# Minibinder design review: thioredoxin

The target is thioredoxin from Actinomadura sp. KC06.

Target sequence: MADETIVDVTSANYAQVMEMSNTKPVVLNFTAGWCHWCQVQKPYLQRYHDEDAGAWVWARVDVDRNPSIMRQYGVRGIPALVSVRKGSEYGSRFVGFDPSSPEALRAWLTNVIRNY

Starting minibinder sequence: MSEEEVLREFERKFREIERKYDEGELTIEEARDFTRELFRLYRRVMGGLAEELFNDMLYSNYFGNFSESMILEEYRYMARYKIEKLRERFREQQ

Predicted starting complex, target first:
């Protein structure tokens, strides 16, 4: 069975991913295999997603496969996290990742949930 | 020069990049310029990637929270990744 709160975004499922934002936050995670700090961030995202027990959708956007989605959001650097509710971006973005301060990411995700 | 010969030239230059990093001599500009040139080969062989993303991703707003050493490590990781993918592609063609 697929984990419905972790999704790899494509042009084919983008509308479905936006529909998911009608019931809980969708966190678009702009990433790529060649992005070192994306890979360093990934285990922290996994840990926090587990701790939050499906309270947000982890929607991974590979920028090499989704350049039009990346341009739609004006993403200019990765990793980048953008939160969506009811089809629209809300709150601040979380850009970059400093592994010496992972609590900043934890706090950002807590605010995404709280401010939905 | 064949694309495999071009890749071997990038491999030689990358060893110099790594040596400069280890000795504290590598500049952001050197790492960026090398990685940008390698990205052009990668895109030509592998297809796909938006060049503007590469250029924009590697500049100031994104790296505002990164130390210089973290930025250099990102460039080195990107270059290593691309070289390895290119090697894999050329092995598959033989």
């Amino acid at each position: 069975m697929a984990d419905e709160t972790i999704v790899d975004v494509t042009s084919a499922n983008y509308a479905q991913v936006m529909e998911m934002s009608n019931t809980k936050p969708v966190v678009l995670n702009f990433t790529a295999g060649w992005c070192h700090w994306c890979q360093v961030q990934k285990p922290y995202l996994q840990r926090y997603h587990d701790e939050d027990a499906g309270a947000w959708v982890w929607a991974r956007v590979d920028v090499d496969r989704n350049p039009s989605i990346m341009r739609q959001y004006g993403v200019r650097g990765i990793p980048a996290l953008v939160s969506v509710r009811k089809g629209s971006e809300y709150g601040s973005r979380f850009v970059g990742f400093d592994p010496s301060s992972p609590e900043a990411l934890r706090a950002w995700l807590t605010n995404v949930i709280r401010n939905y | 020069m064949s694309e495999e010969e071009v890749l071997r030239e990038f491999e030689r230059k990358f060893r110099e990049i790594e040596r400069k990093y280890d000795e504290g001599e590598l500049t952001i500009e050197e790492a960026r310029d090398f990685t940008r040139e390698l990205f052009r080969l990668y895109r030509r062989v592998m297809g796909g990637l938006a060049e503007e993303l590469f250029n924009d991703m590697l500049y100031s707003n994104y790296f505002g929270n990164f130390s210089e050493s973290m930025i250099l490590e990102e460039y080195r990781y990107m270059a290593r990744y691309k070289i390895e993918k290119l090697r894999e592609r050329f092995r598959e063609q033989q």

All structures and binding outcomes described here are computed, not measured.

## Binder helices 3 and 4

The first candidate carries the binder mutations L49K+D56P+E74D+M78L. The reference, meaning the best design so far, is the starting sequence, which has no reliable docked position and so no assignable contacts. Predicted binding is reduced, and the candidate does not dock reliably either. Proline at 56 could disrupt helix 3, but its effect cannot be separated from the other three.

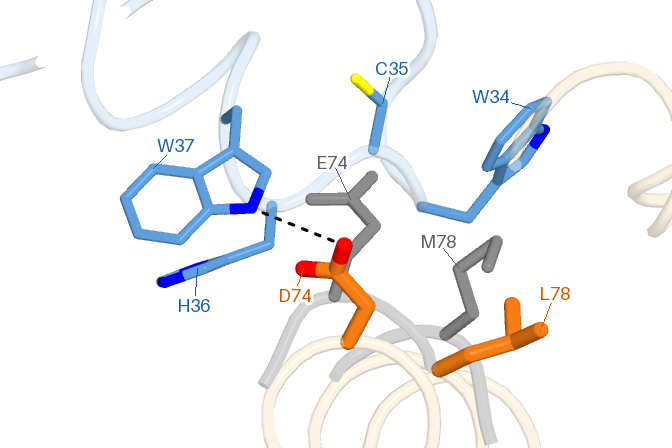
E74D and M78L near target W34, C35, H36 and W37, with old side chains in gray, new ones in orange and target residues in blue. Each close-up shows one of several predicted models, with close polar atoms joined by dashes; some don't hold up in repeat predictions, and the text doesn't count them.

M57T puts a shorter, branched, polar side chain in helix 3, where the methionine has no established partner. Predicted binding is essentially unchanged. The placement stays uncertain, and the starting design remains the reference.

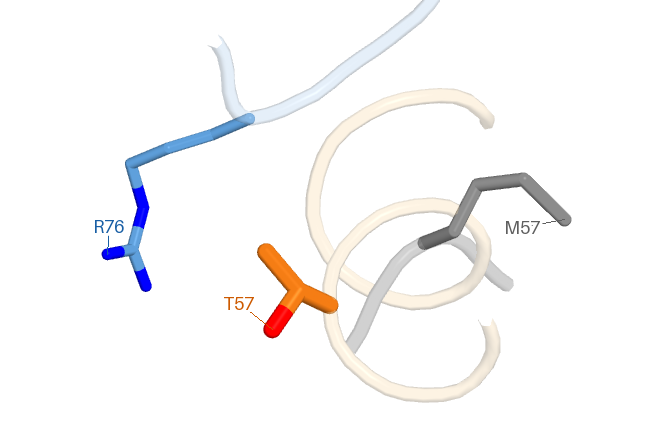
M57T near target R76, with the old binder overlaid on the new pose.

E73Q removes a negative charge from helix 4 while preserving the shape of the glutamate, whose contacts are also unknown. The candidate ranks about level with the reference and is not kept. Neutralizing this site alone does not produce a defined complex.

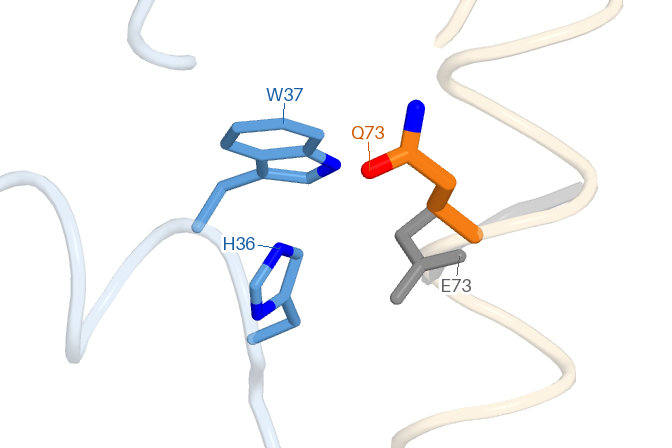
E73Q beside target H36 and W37.

E74V replaces the neighboring glutamate, likewise unplaced, with a small hydrophobic residue. The calculation disfavors it. There is still no dependable binding mode to explain why, although valine's poor fit to helices may contribute.

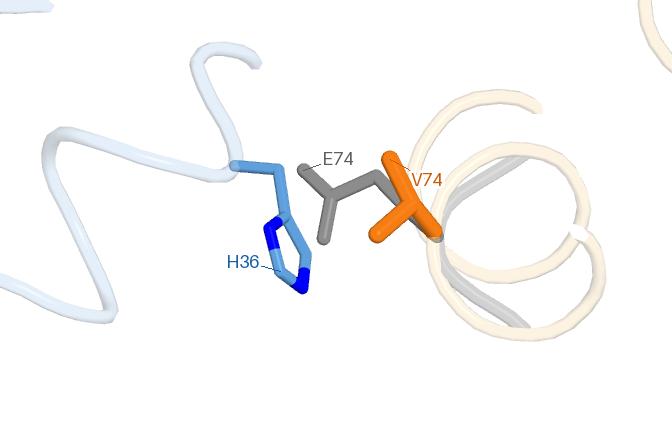
E74V near target H36, with the old binder overlaid on the new pose.

L53M exchanges a helix 3 leucine of unknown contacts for a more flexible hydrophobic side chain. Predicted affinity is about the same, docking remains unresolved, and the reference stays.

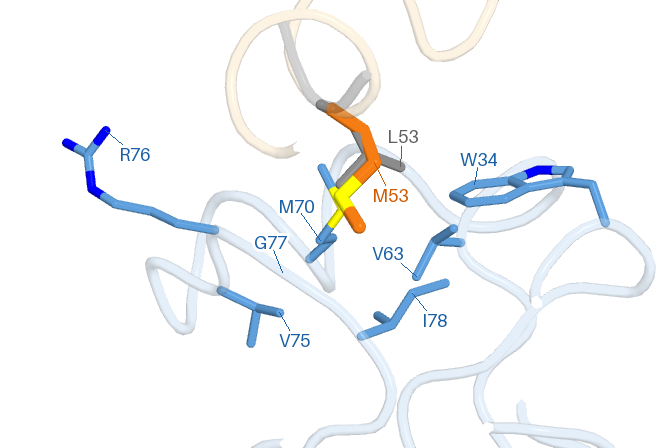
L53M among target W34, V63, M70 and V75 through I78.

## The loop at binder position 66 and its flanking helices

F66Y adds a hydroxyl to a phenylalanine with no known partner in the loop between helices 3 and 4. Predicted binding is greatly improved, and this candidate becomes the reference. The complex now has a well-defined arrangement, in which Y66 rests against target W37 and G96 and hydrogen bonds to the backbone of target F97. Since the hydroxyl is the only addition, that bond probably fixes the ring in place and helps settle the helices on the target.

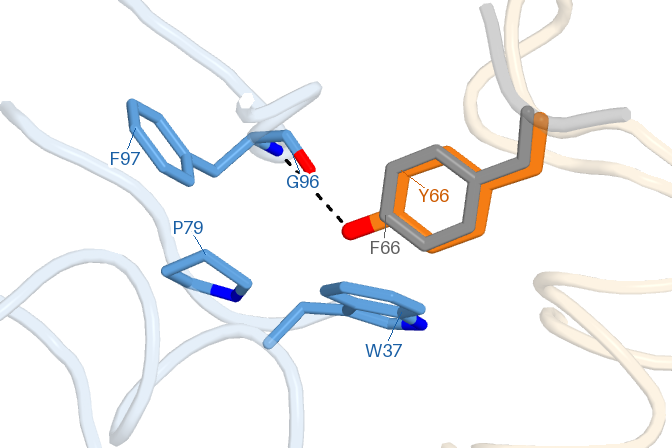
F66Y with target W37, P79, G96 and F97.

G48R+E51R+Y77F+Y81H alters three contact residues and a glycine that makes no lasting contact. Binder E51 lies against target W34, close to the like-charged D64. Binder Y77 covers target W34, C35 and H36, while Y81 meets G33 and W34. The candidate ranks far worse and no longer docks reliably. Any relief of charge repulsion at 51 is apparently outweighed, perhaps by altering both tyrosines or by restricting the loop at G48.

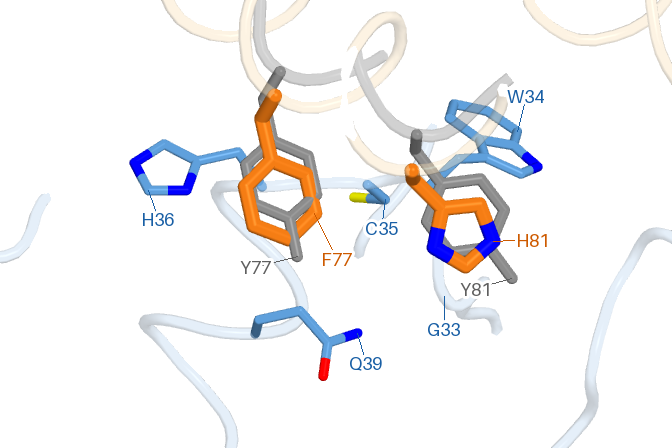
Y77F and Y81H beside target G33 through H36 and Q39.

A50S+L53F+F54V+F63I reworks helix 3. In the reference, A50 touches target V63 and L53 touches R76. Binder F54 contacts W34, G77 and I78, and F63 contacts G77, I78, V95 and G96. Predicted affinity is lower. The new S50, V54 and I63 all fail to hold contact, while F53 lies on target M70. Binder L49 and M57 pick up target V63 and I78, respectively, but Y62 leaves R76. The smaller side chains at 54 and 63 probably cannot reach the surface that the rings cover in this arrangement.

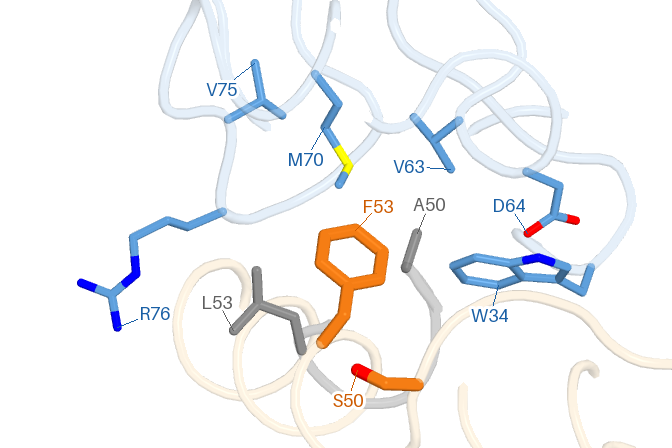
L53F and A50S near target W34, V63, D64, M70 and R76.

In D56L+Y59N+F63E+E74Q, the old D56 and Y59 have no consistent partners, and F63 has the contacts just described. Binder E74 lies along target C35, H36 and W37, hydrogen bonding to the backbone of the last two. The calculation favors this candidate, and all four mutations are carried forward.

The binder shifts on the target. L56 nestles among target W34, V63, M70, R76, G77 and I78, and N59 bonds to the R76 backbone. Binder E63 keeps only G77, while Q74 retains the H36 backbone bond and touches W37. Binder E52 now reaches target M70 and forms a salt bridge with R71, though L53 and Y62 leave R76 and Y66 leaves G96. Leucine suits its largely nonpolar pocket far more naturally than aspartate would, making it a plausible contributor, but no candidate tests it alone.

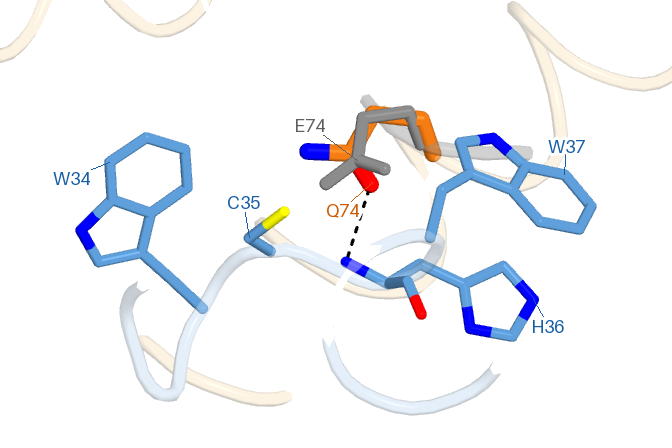
E74Q beside target W34, C35, H36 and W37.

## The binder face along target H36 and W37

Y66L+Q74L puts leucine at two sites that touch target W37 and bond to the target backbone, Y66 at F97 and Q74 at H36. Predicted binding is sharply reduced, and the complex loses its defined geometry. Leucine's side chain can make neither hydrogen bond, which suggests that hydrophobic contact alone is insufficient at one or both positions.

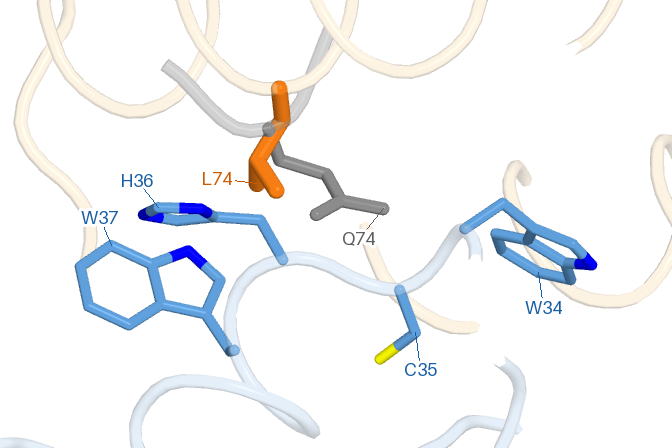
Q74L beside target W34, C35, H36 and W37.

E73Y places an aromatic ring where the binder's glutamate lies against target H36 and W37. It is strongly disfavored by the calculation, and no reliable placement remains. The ring may be too bulky to fit beside these two target side chains.

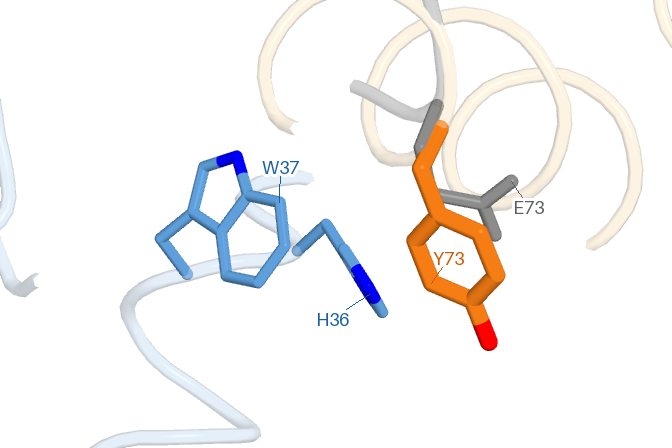
E73Y near target H36 and W37, with the variant overlaid on the earlier design's pose.

E52Y+S60F+E63K+E73S changes four polar contact residues. Binder E52 touches target M70 and pairs with R71, and S60 sits against G77 and I78, bonding to the I78 backbone. Binder E63 touches G77, and E73 meets H36 and W37. Predicted affinity is much lower, with docking again uncertain. Tyrosine cannot form the salt bridge, and phenylalanine removes a hydroxyl while adding bulk near the target backbone. Either could matter, as could the other two mutations.

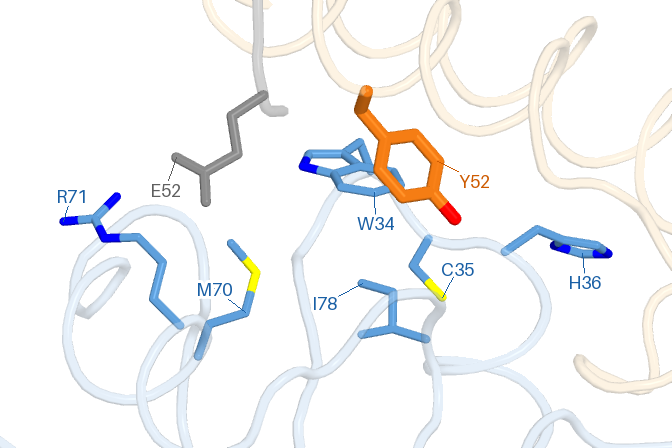
E52Y with target M70 and R71, also showing W34, C35, H36 and I78.

## Helix 4 near target W34 and the surrounding positions

M78A shortens a binder methionine that leans on target W34. Predicted binding is improved, making this the new reference. Alanine still touches W34, and binder K82 now reaches it too, while Y77 extends to target Q39. Binder N59 loses its bond to R76, and E52 no longer presses against R71. A small, helix-favoring residue may let helix 4 settle more comfortably around the tryptophan.

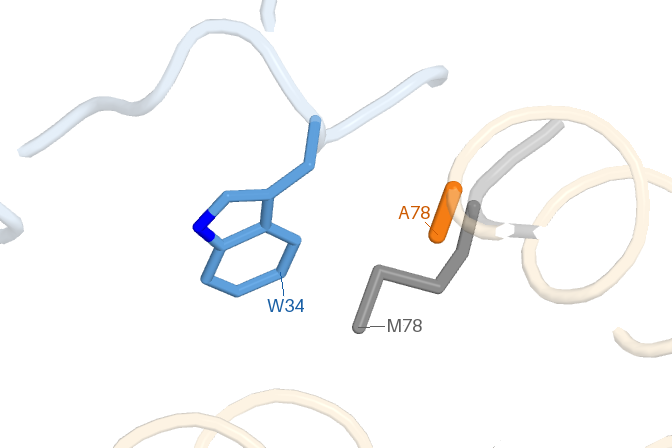
M78A beside target W34.

Y75L changes a helix 4 tyrosine that has no persistent contact with the target. The candidate ranks far worse. Leucine makes no contact either, but the interface rearranges: binder S60 loses its bond to target I78, Q74 leaves W37, and K82 leaves W34. Binder L53 gains target V63 and M70, and Y66 regains G96. The effect looks indirect, as would be expected if Y75 supports the binder's own fold.

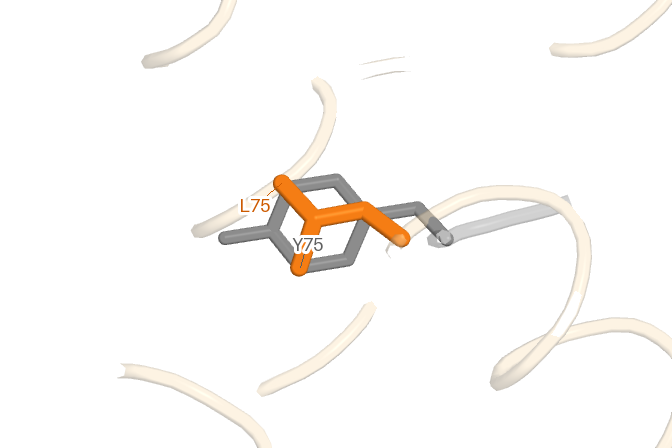
Y75L, with no target residue close enough to be drawn.

Y66H+E73S revisits binder Y66, which touches target W37 and bonds to F97, and E73, which lies against H36 and W37. Predicted affinity falls steeply, and the candidate has no dependable docked position. Histidine can hydrogen bond but is shorter than tyrosine, so it may not reach the F97 backbone. Serine may also give up packing at 73, and the two effects are not separated.

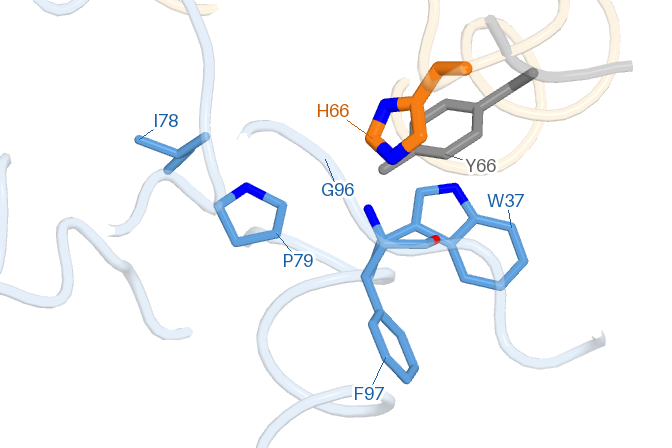
Y66H with target W37, I78, P79, G96 and F97.

T35V+E68R changes binder residues in helices 2 and 4, neither of which holds a target contact. The pair is favored by the calculation and joins the reference. Both new side chains also stay off the target. Binder Q74 gains a bond to the target W34 backbone and contact with C35, while giving up contact with W37. A subtle adjustment within the binder is possible, but the contacts do not clearly explain the gain or assign it to either mutation.

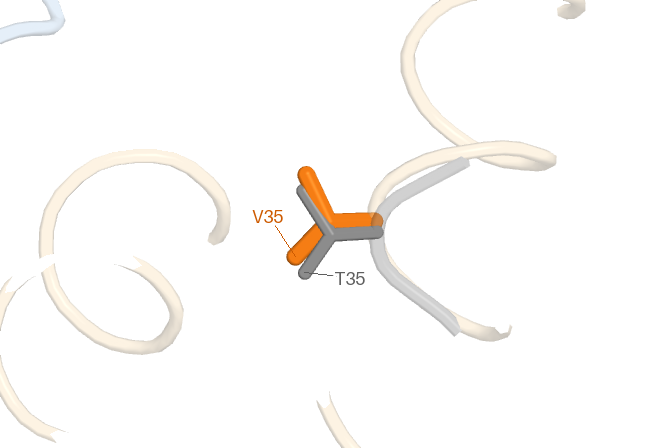
T35V, with no target residue close enough to be drawn.

L53I+Y77G pairs binder L53, which only grazes target W34, V63 and D64, with Y77, which spreads across W34, C35, H36 and Q39. Predicted binding is reduced. I53 makes firmer contact with target W34, but the new glycine merely brushes it. Binder Q74 returns to W37, losing its W34 bond and C35 contact. Removing the broad tyrosine surface is the likelier cause, and glycine may also loosen helix 4.

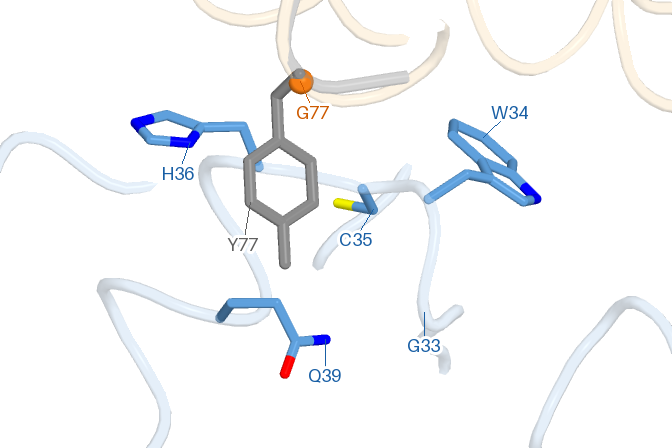
Y77G beside target G33 through H36 and Q39.

G64S+A78F+Y81A+K82Y redistributes bulk, mostly around target W34. Binder G64 skims target G96, and A78 now touches W34 only lightly. Binder Y81 covers G33 and W34, and K82 contacts W34. The calculation strongly disfavors the combination. All three new helix 4 residues touch W34, yet position 81 loses G33, Q74 loses its W34 bond, and E63 leaves G77. Binder S64 skims target V95 and G96, and binder M70 gains target D98. Crowding at 78 would fit the earlier preference for alanine, though it is not isolated here.

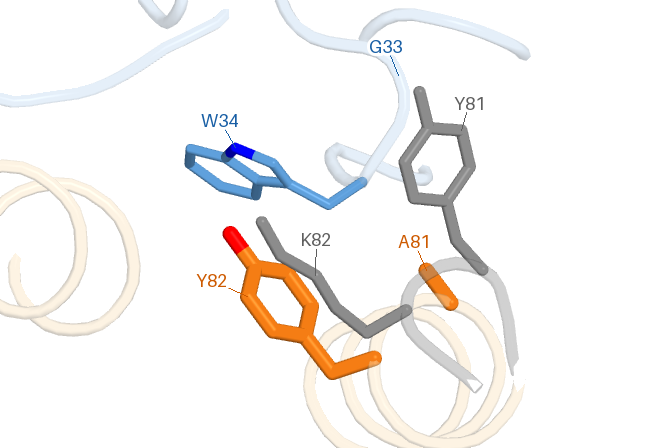
Y81A and K82Y beside target G33 and W34.

A50S+F54G changes two helix 3 residues that have no stable target contacts in the current reference. Predicted affinity is much lower. Binder S50 touches target P67, G54 makes no contact, and L53 moves onto V63, D64 and M70. Meanwhile binder L49 leaves P67, and both S60 and E63 leave G77. Replacing a large hydrophobic residue with glycine may weaken the helix or its support within the binder, displacing its neighbors.

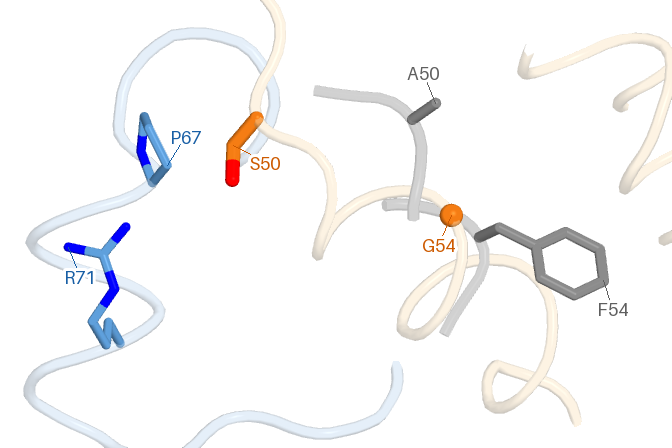
A50S and F54G near target P67 and R71, with the old binder overlaid on the new pose.

## The whole interface

The best design carries T35V+D56L+Y59N+F63E+F66Y+E68R+E74Q+M78A. It ranks far better than the start and has a confidently predicted interface.

Its sequence is: MSEEEVLREFERKFREIERKYDEGELTIEEARDFVRELFRLYRRVMGGLAEELFNLMLNSNYEGNYSRSMILEQYRYAARYKIEKLRERFREQQ

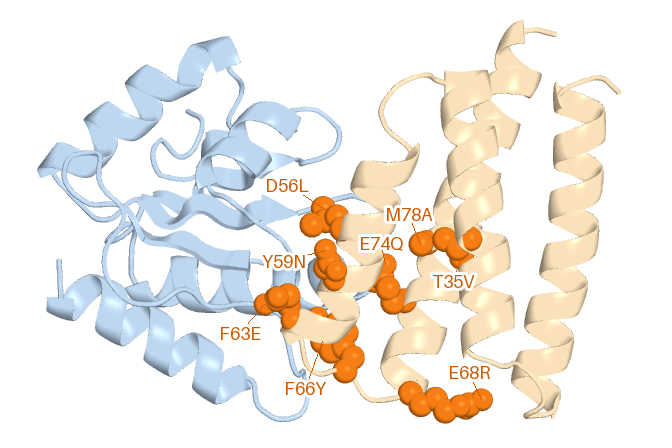
The final complex, with the target in pale blue, the binder in pale orange and side chains that differ from the start as orange spheres.

The predictions favor a binder that surrounds target W34 and hydrogen bonds to the exposed backbone nearby. The clearest single preference is tyrosine at binder position 66, with its ring against target W37 and G96 and a bond to F97. On helix 3, the favored design has leucine at 56 in the pocket between target W34, V63, M70 and R76 through I78. A small polar S60 bonds to target I78, and an acidic E52 pairs with R71. Binder F39 and M57 add hydrophobic contact with W34, and L49 meets target P67.

On helix 4, the calculations favor a small residue at 78, with tyrosines at 77 and 81 covering target G33 through H36. Polar Q74 bonds to the backbone of target W34 and H36, E73 lies against H36 and W37, and the backbone of binder M70 bonds to W37. Support for most of these choices comes from modelled contacts and grouped mutations, so it is less direct than for Y66 and A78.

The predictions argue against an aromatic ring at 73, valine or leucine at 74, and combinations that strip away the backbone hydrogen bonds or put glycine at 54 or 77. They also favor keeping Y75 and probably F54, which appear to support the interface without touching the target in the best design.